# Changing a nanobody against a dinoflagellate rhodanese domain

The target is a rhodanese domain-containing protein from Dinophyceae, the dinoflagellates, and the sequence used here may be just one domain of it. The site combines loops with parts of helices and strands, and the binder is a nanobody.

Target sequence: MEVVSLPVSEPSVIKGLREPLVIDARDPNEVEGCKGGAALLSSINVPFNVDGQSQSERPTLAADFQAKLEAAGILPEDKSAAIVTHCGSGGRGGKAAQVLRGLGYANAHNGGSADKIRAAQG

Starting nanobody: EVQLVESGGGLVQAGGSLRLFCAASGFTFEDYNMAWLRQAPGKRREWVALIFSSGRTRYADSVKDRFTISRDNAKNTVSLQMNSLKPEDTAIYFCARADYFEGDLWGQGTQVTVSS

Backbone model:
């Protein structure tokens, strides 16, 4: 089943997050190429796509992403912890946030892009 | 005057250790997150480690389990203990004052060179 991307959160929501875990859902070459902005402070790159394949090409992407999160050992024990996700433009970031919400992380938000999150902090 | 001054850089053999220090002045140090970033030759500046005002820490994957960031709020210092150094750790290391997503003040940096 295809995961629906959450809309990009309002800037005030992003600014109000405390000690957020920052997940960069871009492909590694997009991080190197600064697509949507240079990497944010403390961000962890967990690509949403596998081998460049989108969700329509690989229906297991949401499950694969969950497995990557668990393998990375970065998920907070506290399910109320703030998490912000992003990619180049916000599509994959929103899917990543939705997967996290499905795991119980209700305070997971789509930040859109690195530059959008940077601008929201002000 | 608000400033950050890094020290402790130098030349070290691969597998060795080095400890960097950052002295902060001119602001309420304990209220801010602090970070170390680095810039290798020909590369963009990248984050290395973050310590929140709460004392919680975050690390880039490339340095996790090798580097340790710590702070001393009484002395207004941040340090970075770097163990098991590799040639790819060669860079100018910058101390930064930060919010959650971006540094807003940093010093001139200290050079770390790791020889093979």
């Amino acid at each position: 089943m295809e995961v629906v991307s959450l809309p990009v959160s309002e800037p005030s929501v992003i600014k109000g997050l405390r000690e957020p875990l920052v997940i960069d859902a871009r492909d590694p070459n997009e991080v190197e190429g600064c697509k949507g902005g240079a990497a944010l402070l403390s961000s962890i790159n967990v690509p949403f796509n596998v081998d460049g394949q989108s969700q329509s090409e690989r229906p297991t992407l949401a499950a694969d992403f969950q497995a990557k999160l668990e393998a990375a050992g970065i998920l907070p024990e506290d399910k109320s912890a703030a998490i912000v996700t992003h990619c180049g433009s916000g599509g994959r970031g929103g899917k990543a946030a939705q997967v996290l919400r499905g795991l119980g992380y209700a305070n997971a938000h789509n930040g859109g892009s690195a530059d959008k999150i940077r601008a929201a902090q002000g | 005057e608000v400033q950050l001054v890094e020290s402790g850089g130098g030349l070290v053999q691969a597998g060795g250790s080095l400890r960097l220090f950052c002295a902060a002045s001119g602001f309420t140090f304990e209220d801010y997150n602090m970070a170390w970033l680095r810039q290798a030759p020909g590369k963009r500046r990248e984050w290395v480690a973050l310590i929140f005002s709460s004392g919680r820490t975050r690390y880039a994957d490339s340095v996790k389990d090798r580097f340790t960031i710590s702070r001393d709020n009484a002395k207004n210092t941040v340090s970075l203990q770097m163990n098991s150094l590799k040639p790819e750790d060669t860079a100018i290391y910058f101390c930064a004052r930060a919010d959650y997503f971006e540094g807003d003040l940093w010093g001139q940096g200290t050079q770390v060179t790791v020889s093979s």

Positions are counted straight along each chain, without an antibody numbering scheme. Every structure and outcome here is a prediction, and no binding has been measured.

At the start, the nanobody's CDR2 loop gathers around target E19. Framework residue W47 lies against target L41, S42 and S43. From CDR3, F101 reaches a largely hydrophobic patch that includes target P20, V22 and I117, while E102 pairs with target R118. Each variant is made from, and compared with, the working design, meaning the best one so far.

## S to P at position 54, R to S at position 56

Predicted binding is much weaker with these two CDR2 changes. In the starting design, S54 hydrogen bonds to target E19 and R56 forms a salt bridge with it. Proline has no hydroxyl to offer and serine has no charge, so the acid probably loses both partners. The variant cannot be placed reliably on the target, and the starting design stays.

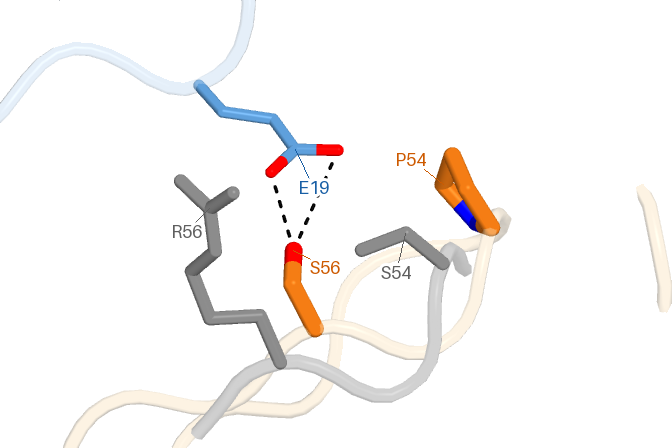
Changes S54P and R56S near target E19, with old side chains in gray, new ones in orange and target residues in blue. These views use one predicted model apiece and draw its polar contacts as dashes; a bond that most other predictions lack is treated as absent in the text.

## L to F at position 50, F to R at position 52

This pair comes out far behind in the prediction. Before the changes, L50 rests against target S42 and F52 against target E19, but afterwards the binding position is uncertain. Arginine might seem a natural partner for an acid, yet it gives up a flat ring, and the larger residue at 50 may crowd its neighbors. Either could be responsible.

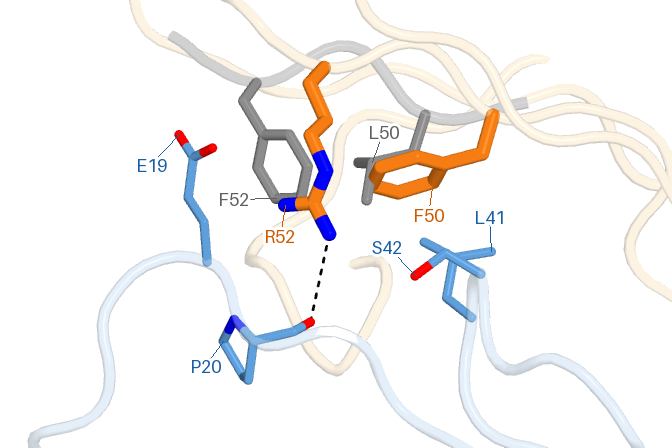
Changes L50F and F52R with target E19, P20, L41 and S42.

## F to Y at position 52

Predicted affinity is higher, and this variant becomes the working design. Tyrosine lies against target E19 as phenylalanine did. Its hydroxyl may suit these polar surroundings, although no new hydrogen bond appears. In fact, binder R58 loses its hydrogen bond to the backbone of target P20, and binder Y100 loses its bond to target R18. The contacts do not explain the gain.

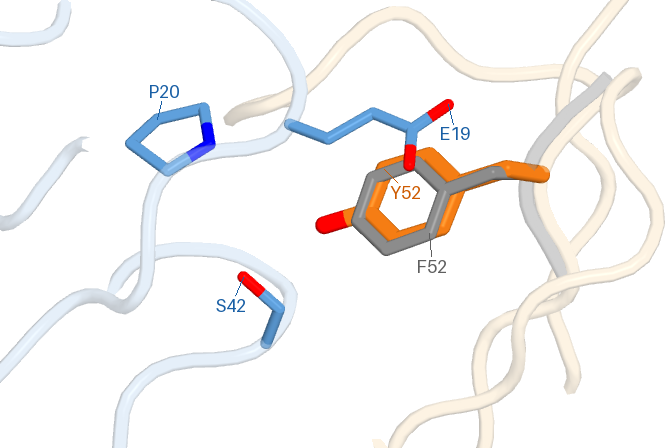
Change F52Y with target E19, P20 and S42.

## Y to L at position 100, E to D at position 102

Together, these CDR3 changes are predicted to weaken binding sharply. Y100 covers target R18, E19 and P20, whereas leucine meets K15 and P20. D102 keeps the salt bridge to target R118 but lacks the longer glutamate's close packing against it.

Binder D99 and the F101 backbone gain hydrogen bonds to target Q121, while in the framework W47 lets go of target S43 and R44 of target C34. The whole nanobody may be sitting a little differently. Neither change is kept.

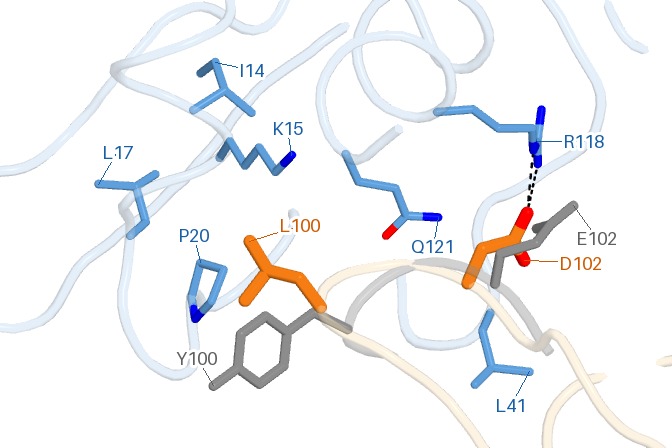
Changes Y100L and E102D with target residues including K15, P20, R118 and Q121.

## Y to I at position 100, F to L at position 101

Predicted affinity is far lower, and no dependable complex emerges. Two neighboring rings go at once: Y100 from target R18, E19 and P20, and F101 from target P20, V22, I117 and Q121. The replacements are hydrophobic but smaller, and may cover too little of this surface.

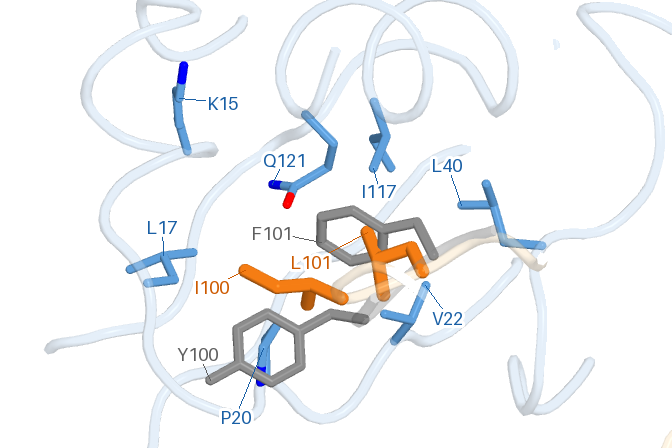
Changes Y100I and F101L with target residues including P20, V22, I117 and Q121.

## F to L at position 101

On its own, this change is expected to hurt, though less than the preceding pair. Leucine keeps the backbone-to-backbone hydrogen bond with target L41 and the contact with V22. It also touches L40 and forms a backbone hydrogen bond to Q121, but it no longer reaches P20 or I117.

New contacts from binder R58 to target S42 and from binder Y100 to the target I14 backbone do not compensate. The patch seems to need the breadth of a phenyl ring, so F101 stays.

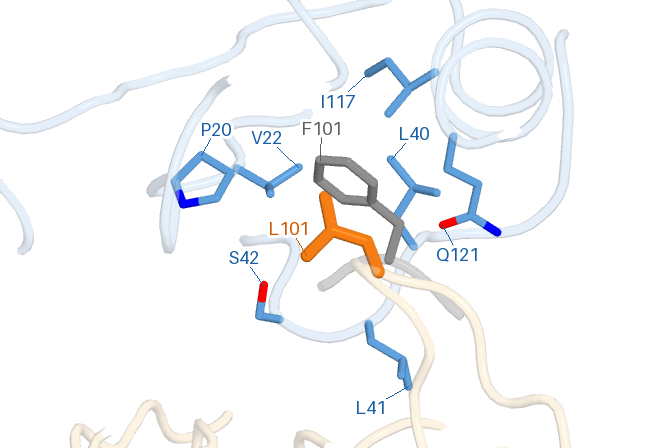
Change F101L with target residues including P20, V22, L40 and I117.

## Y to V at position 52

Valine here makes predicted binding much weaker, leaving the nanobody without a convincing placement. Both phenylalanine and tyrosine lie against target E19, and a short, branched side chain probably cannot provide the same cover. This position appears to want an aromatic ring.

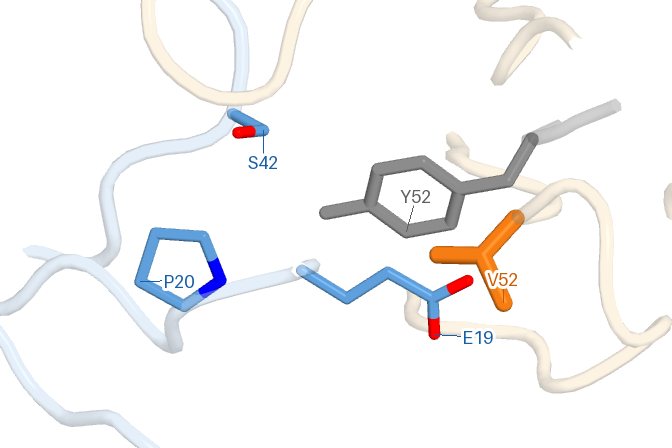
Change Y52V with target E19, P20 and S42.

## S to R at position 54, R to S at position 58

The variant falls far behind in the prediction, with no trustworthy view of its contacts. In the working design, S54 hydrogen bonds to target E19, while R58 bonds to the E19 backbone and leans on target L21. Swapping them preserves net charge, but serine is probably too short to do the job at 58, and arginine may be too bulky at 54.

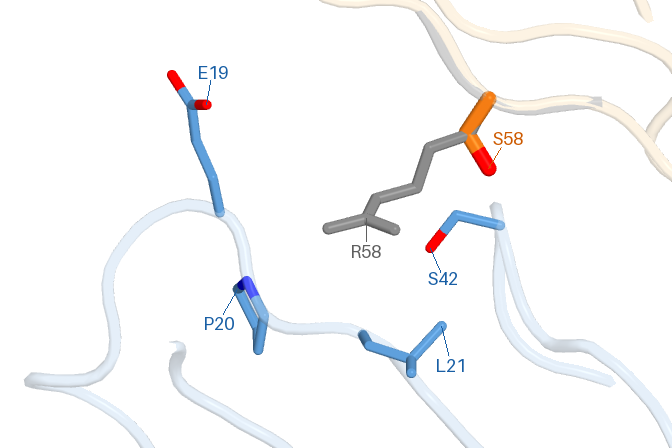
Change R58S with target E19, P20, L21 and S42, the variant laid onto the earlier design's pose.

## Y to F at position 52, Y to R at position 100

Predicted affinity is lower with this combination. F52 still meets target E19, and binder R58 regains its hydrogen bond to the target P20 backbone. R100 keeps the contact with P20 but trades tyrosine's contacts with R18 and E19 for hydrogen bonds to the backbone of target K15 and L17.

Undoing the earlier gain at 52 could account for the drop, so this says little about arginine at 100. The working design keeps both tyrosines.

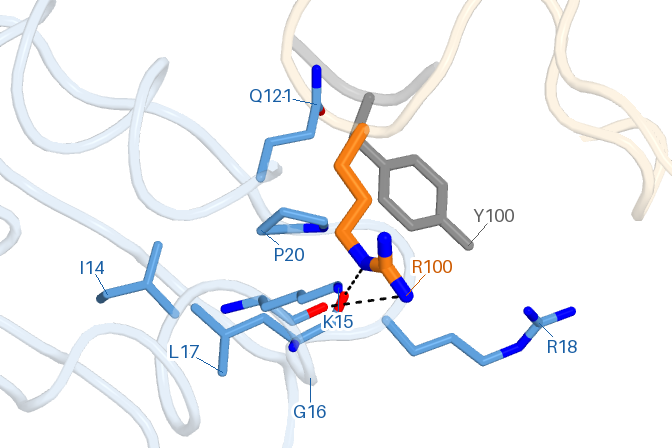
Change Y100R with target residues including K15, L17, R18 and P20.

## R to S at position 58, F to Y at position 101

These changes are expected to hurt badly, and the prediction settles on no clear complex. Serine again removes the long side chain that reaches target E19 and L21. Tyrosine brings a hydroxyl toward the patch around target V22 and I117, where it may find no polar partner. Their separate effects are unknown.

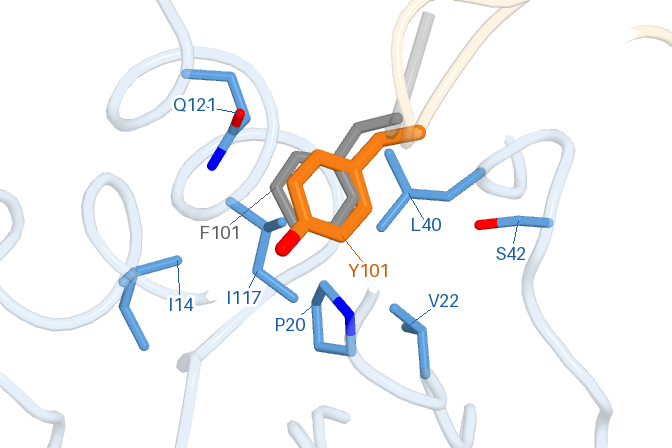
Change F101Y with target residues including I14, P20, V22 and I117.

## A to P at position 98, D to Y at position 99

Predicted binding is far weaker, and the nanobody's placement becomes doubtful. A98 only grazes target L41 and D99 rests against target Q121, so the old contacts explain little. Proline's rigidity or tyrosine's bulk might disturb the stretch of CDR3 that presents F101.

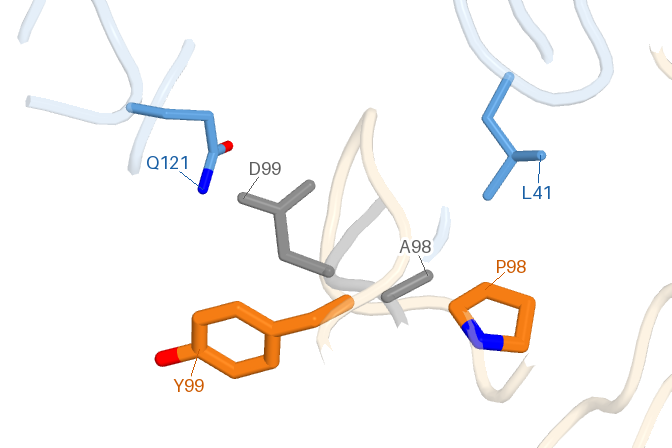
Changes A98P and D99Y with target L41 and Q121.

## A to Y at position 98, F to W at position 101

Here the prediction puts the variant well behind the working design and offers no reliable structure. Both side chains grow. Tyrosine replaces a small residue beside target L41, and tryptophan must fit where phenylalanine already touches target P20, V22, I117 and Q121. Crowding at either position is plausible.

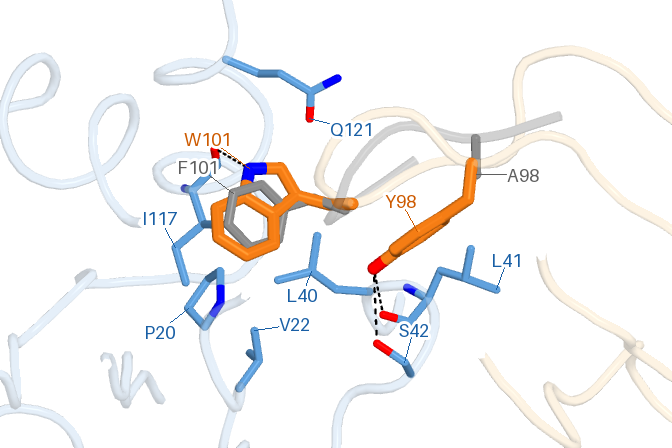
Changes A98Y and F101W with target residues including P20, V22, L41 and I117.

## S to Y at position 54

This single change is predicted to weaken binding greatly, and the complex is no longer well defined. Tyrosine has a hydroxyl too, but holds it much farther from the backbone, probably too far to reproduce serine's hydrogen bond to target E19. The earlier variants with proline and arginine also fit a need for a small hydrogen bond donor here.

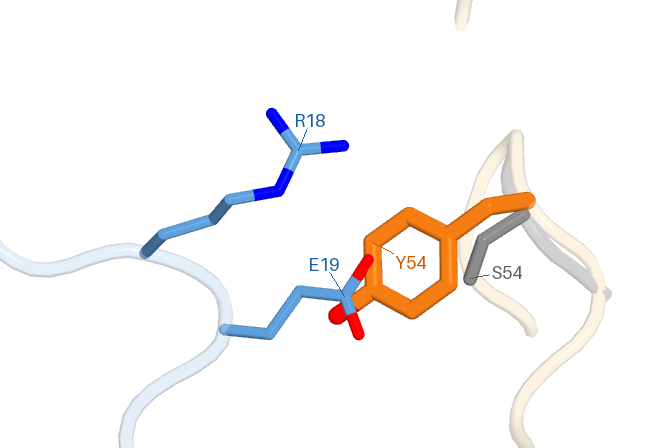
Change S54Y with target R18 and E19, the variant laid onto the earlier design's pose.

## Y to N at position 59, Y to L at position 100

This pair comes out ahead in the prediction, and both changes enter the working design. Y59 only brushes target I44, and asparagine makes no consistent contact with the target. L100 gives up tyrosine's contacts with target R18 and E19, stays against the nonpolar ring of P20 and adds a backbone hydrogen bond to Q121.

Neither change can take the credit alone. Still, leucine at 100 was also in the variant with D102, which now points suspicion at that shortened acid, unless N59 is compensating for leucine here.

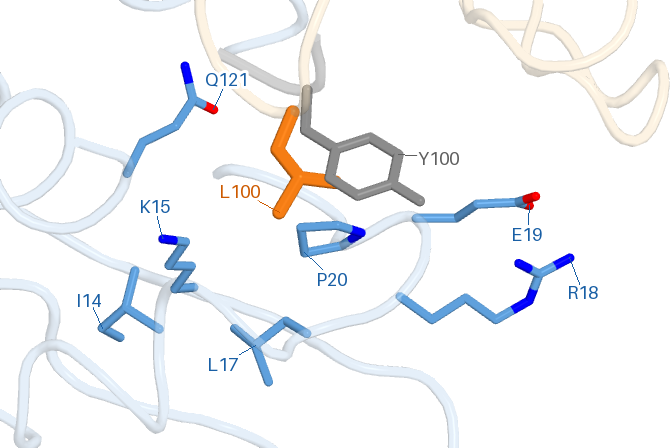
Change Y100L with target residues including R18, E19, P20 and Q121.

## D to A at position 99, G to P at position 103

Predicted binding is stronger, and the working design takes on both changes. A99 rests against target Q121 as aspartate did, and P103, like glycine, only skims target L41. The differences lie in their neighbors: binder L100 gains contact with target K15, binder E102 adds a backbone hydrogen bond to target Q121, and binder F101 loses touch with target L40.

Proline may stiffen CDR3 in a useful shape, or removing a charge may ease the approach to Q121. The variant cannot separate these ideas.

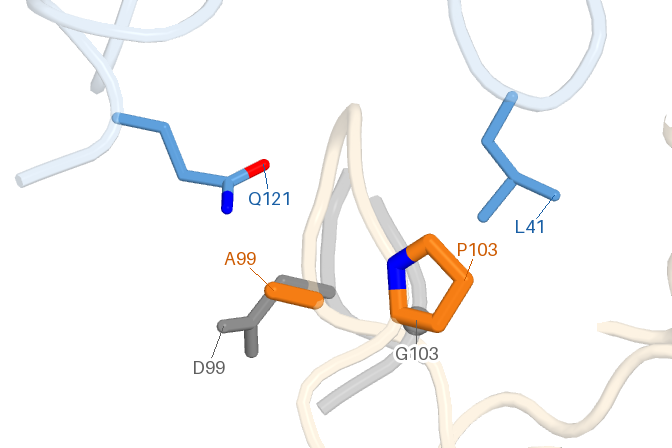
Changes D99A and G103P with target L41 and Q121.

## Y to F at position 52, F to V at position 101

Predicted affinity is much lower, and the working design is unchanged. F52 still lies against target E19, but V101 touches only target L40. Gone are phenylalanine's contacts with I14, P20, V22, V84, I117 and Q121, along with its backbone hydrogen bonds to L41 and Q121.

Binder R58 also loses its bond to the target E19 backbone, and L100 shifts from target K15 to Q121. Binder A35 and L50 gain contacts with target L41 and S42, respectively. The emptied patch is the likeliest cause, in line with leucine at 101, though the reversal at 52 probably contributes.

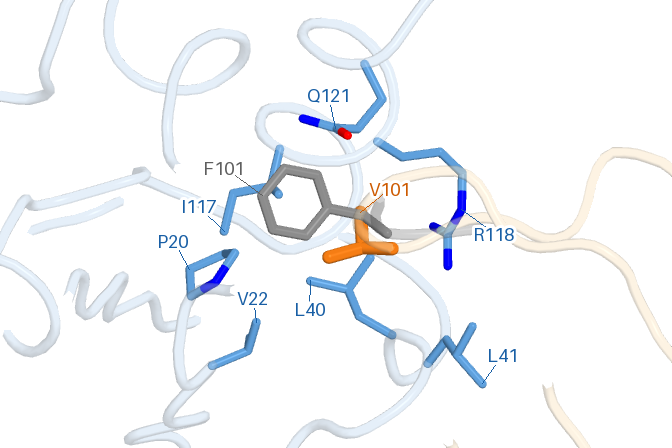
Change F101V with target residues including P20, V22, L40, L41 and I117.

## What this target wants from a binder

The best design overall carries F to Y at position 52, Y to N at position 59, D to A at position 99, Y to L at position 100 and G to P at position 103. Its predicted binding is far stronger than that of the starting nanobody, and its interface is modelled with confidence.

Final nanobody: EVQLVESGGGLVQAGGSLRLFCAASGFTFEDYNMAWLRQAPGKRREWVALIYSSGRTRNADSVKDRFTISRDNAKNTVSLQMNSLKPEDTAIYFCARAALFEPDLWGQGTQVTVSS

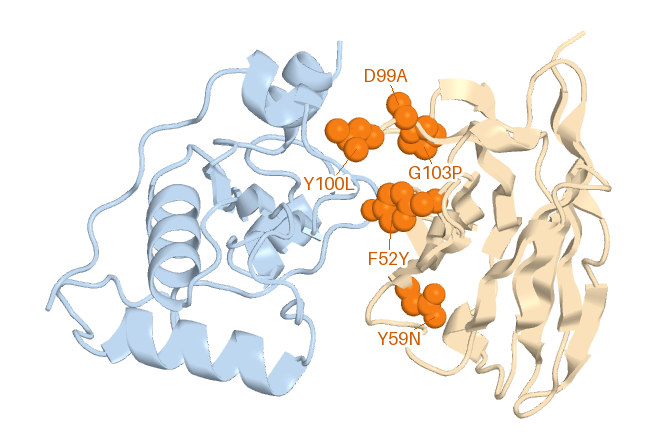
The whole final complex, with the target in pale blue, the binder in pale orange and side chains that differ from the start as orange spheres.

The predictions favor phenylalanine at binder position 101, filling the patch around target I14, P20, V22, V84 and I117 while its backbone pairs with L41. Beside it, they support a nonpolar leucine at 100 against target K15 and P20, and glutamate at 102 for both charge and packing against R118. A99 and P103 are favored as a pair, as are N59 and L100.

Around target E19, the predictions favor a ring at binder position 52, preferably tyrosine, a small hydroxyl at 54, and long, positive arginines at 56 and 58, although neither arginine was changed alone. Framework W47 covers target L41 through I44 and R44 meets C34, but neither was varied.

The predictions argue most clearly against smaller side chains at 52 or 101 and a bulky one at 54. From paired changes only, they also caution against removing the CDR2 arginines, replacing A98, adding bulk at 101 or shortening E102.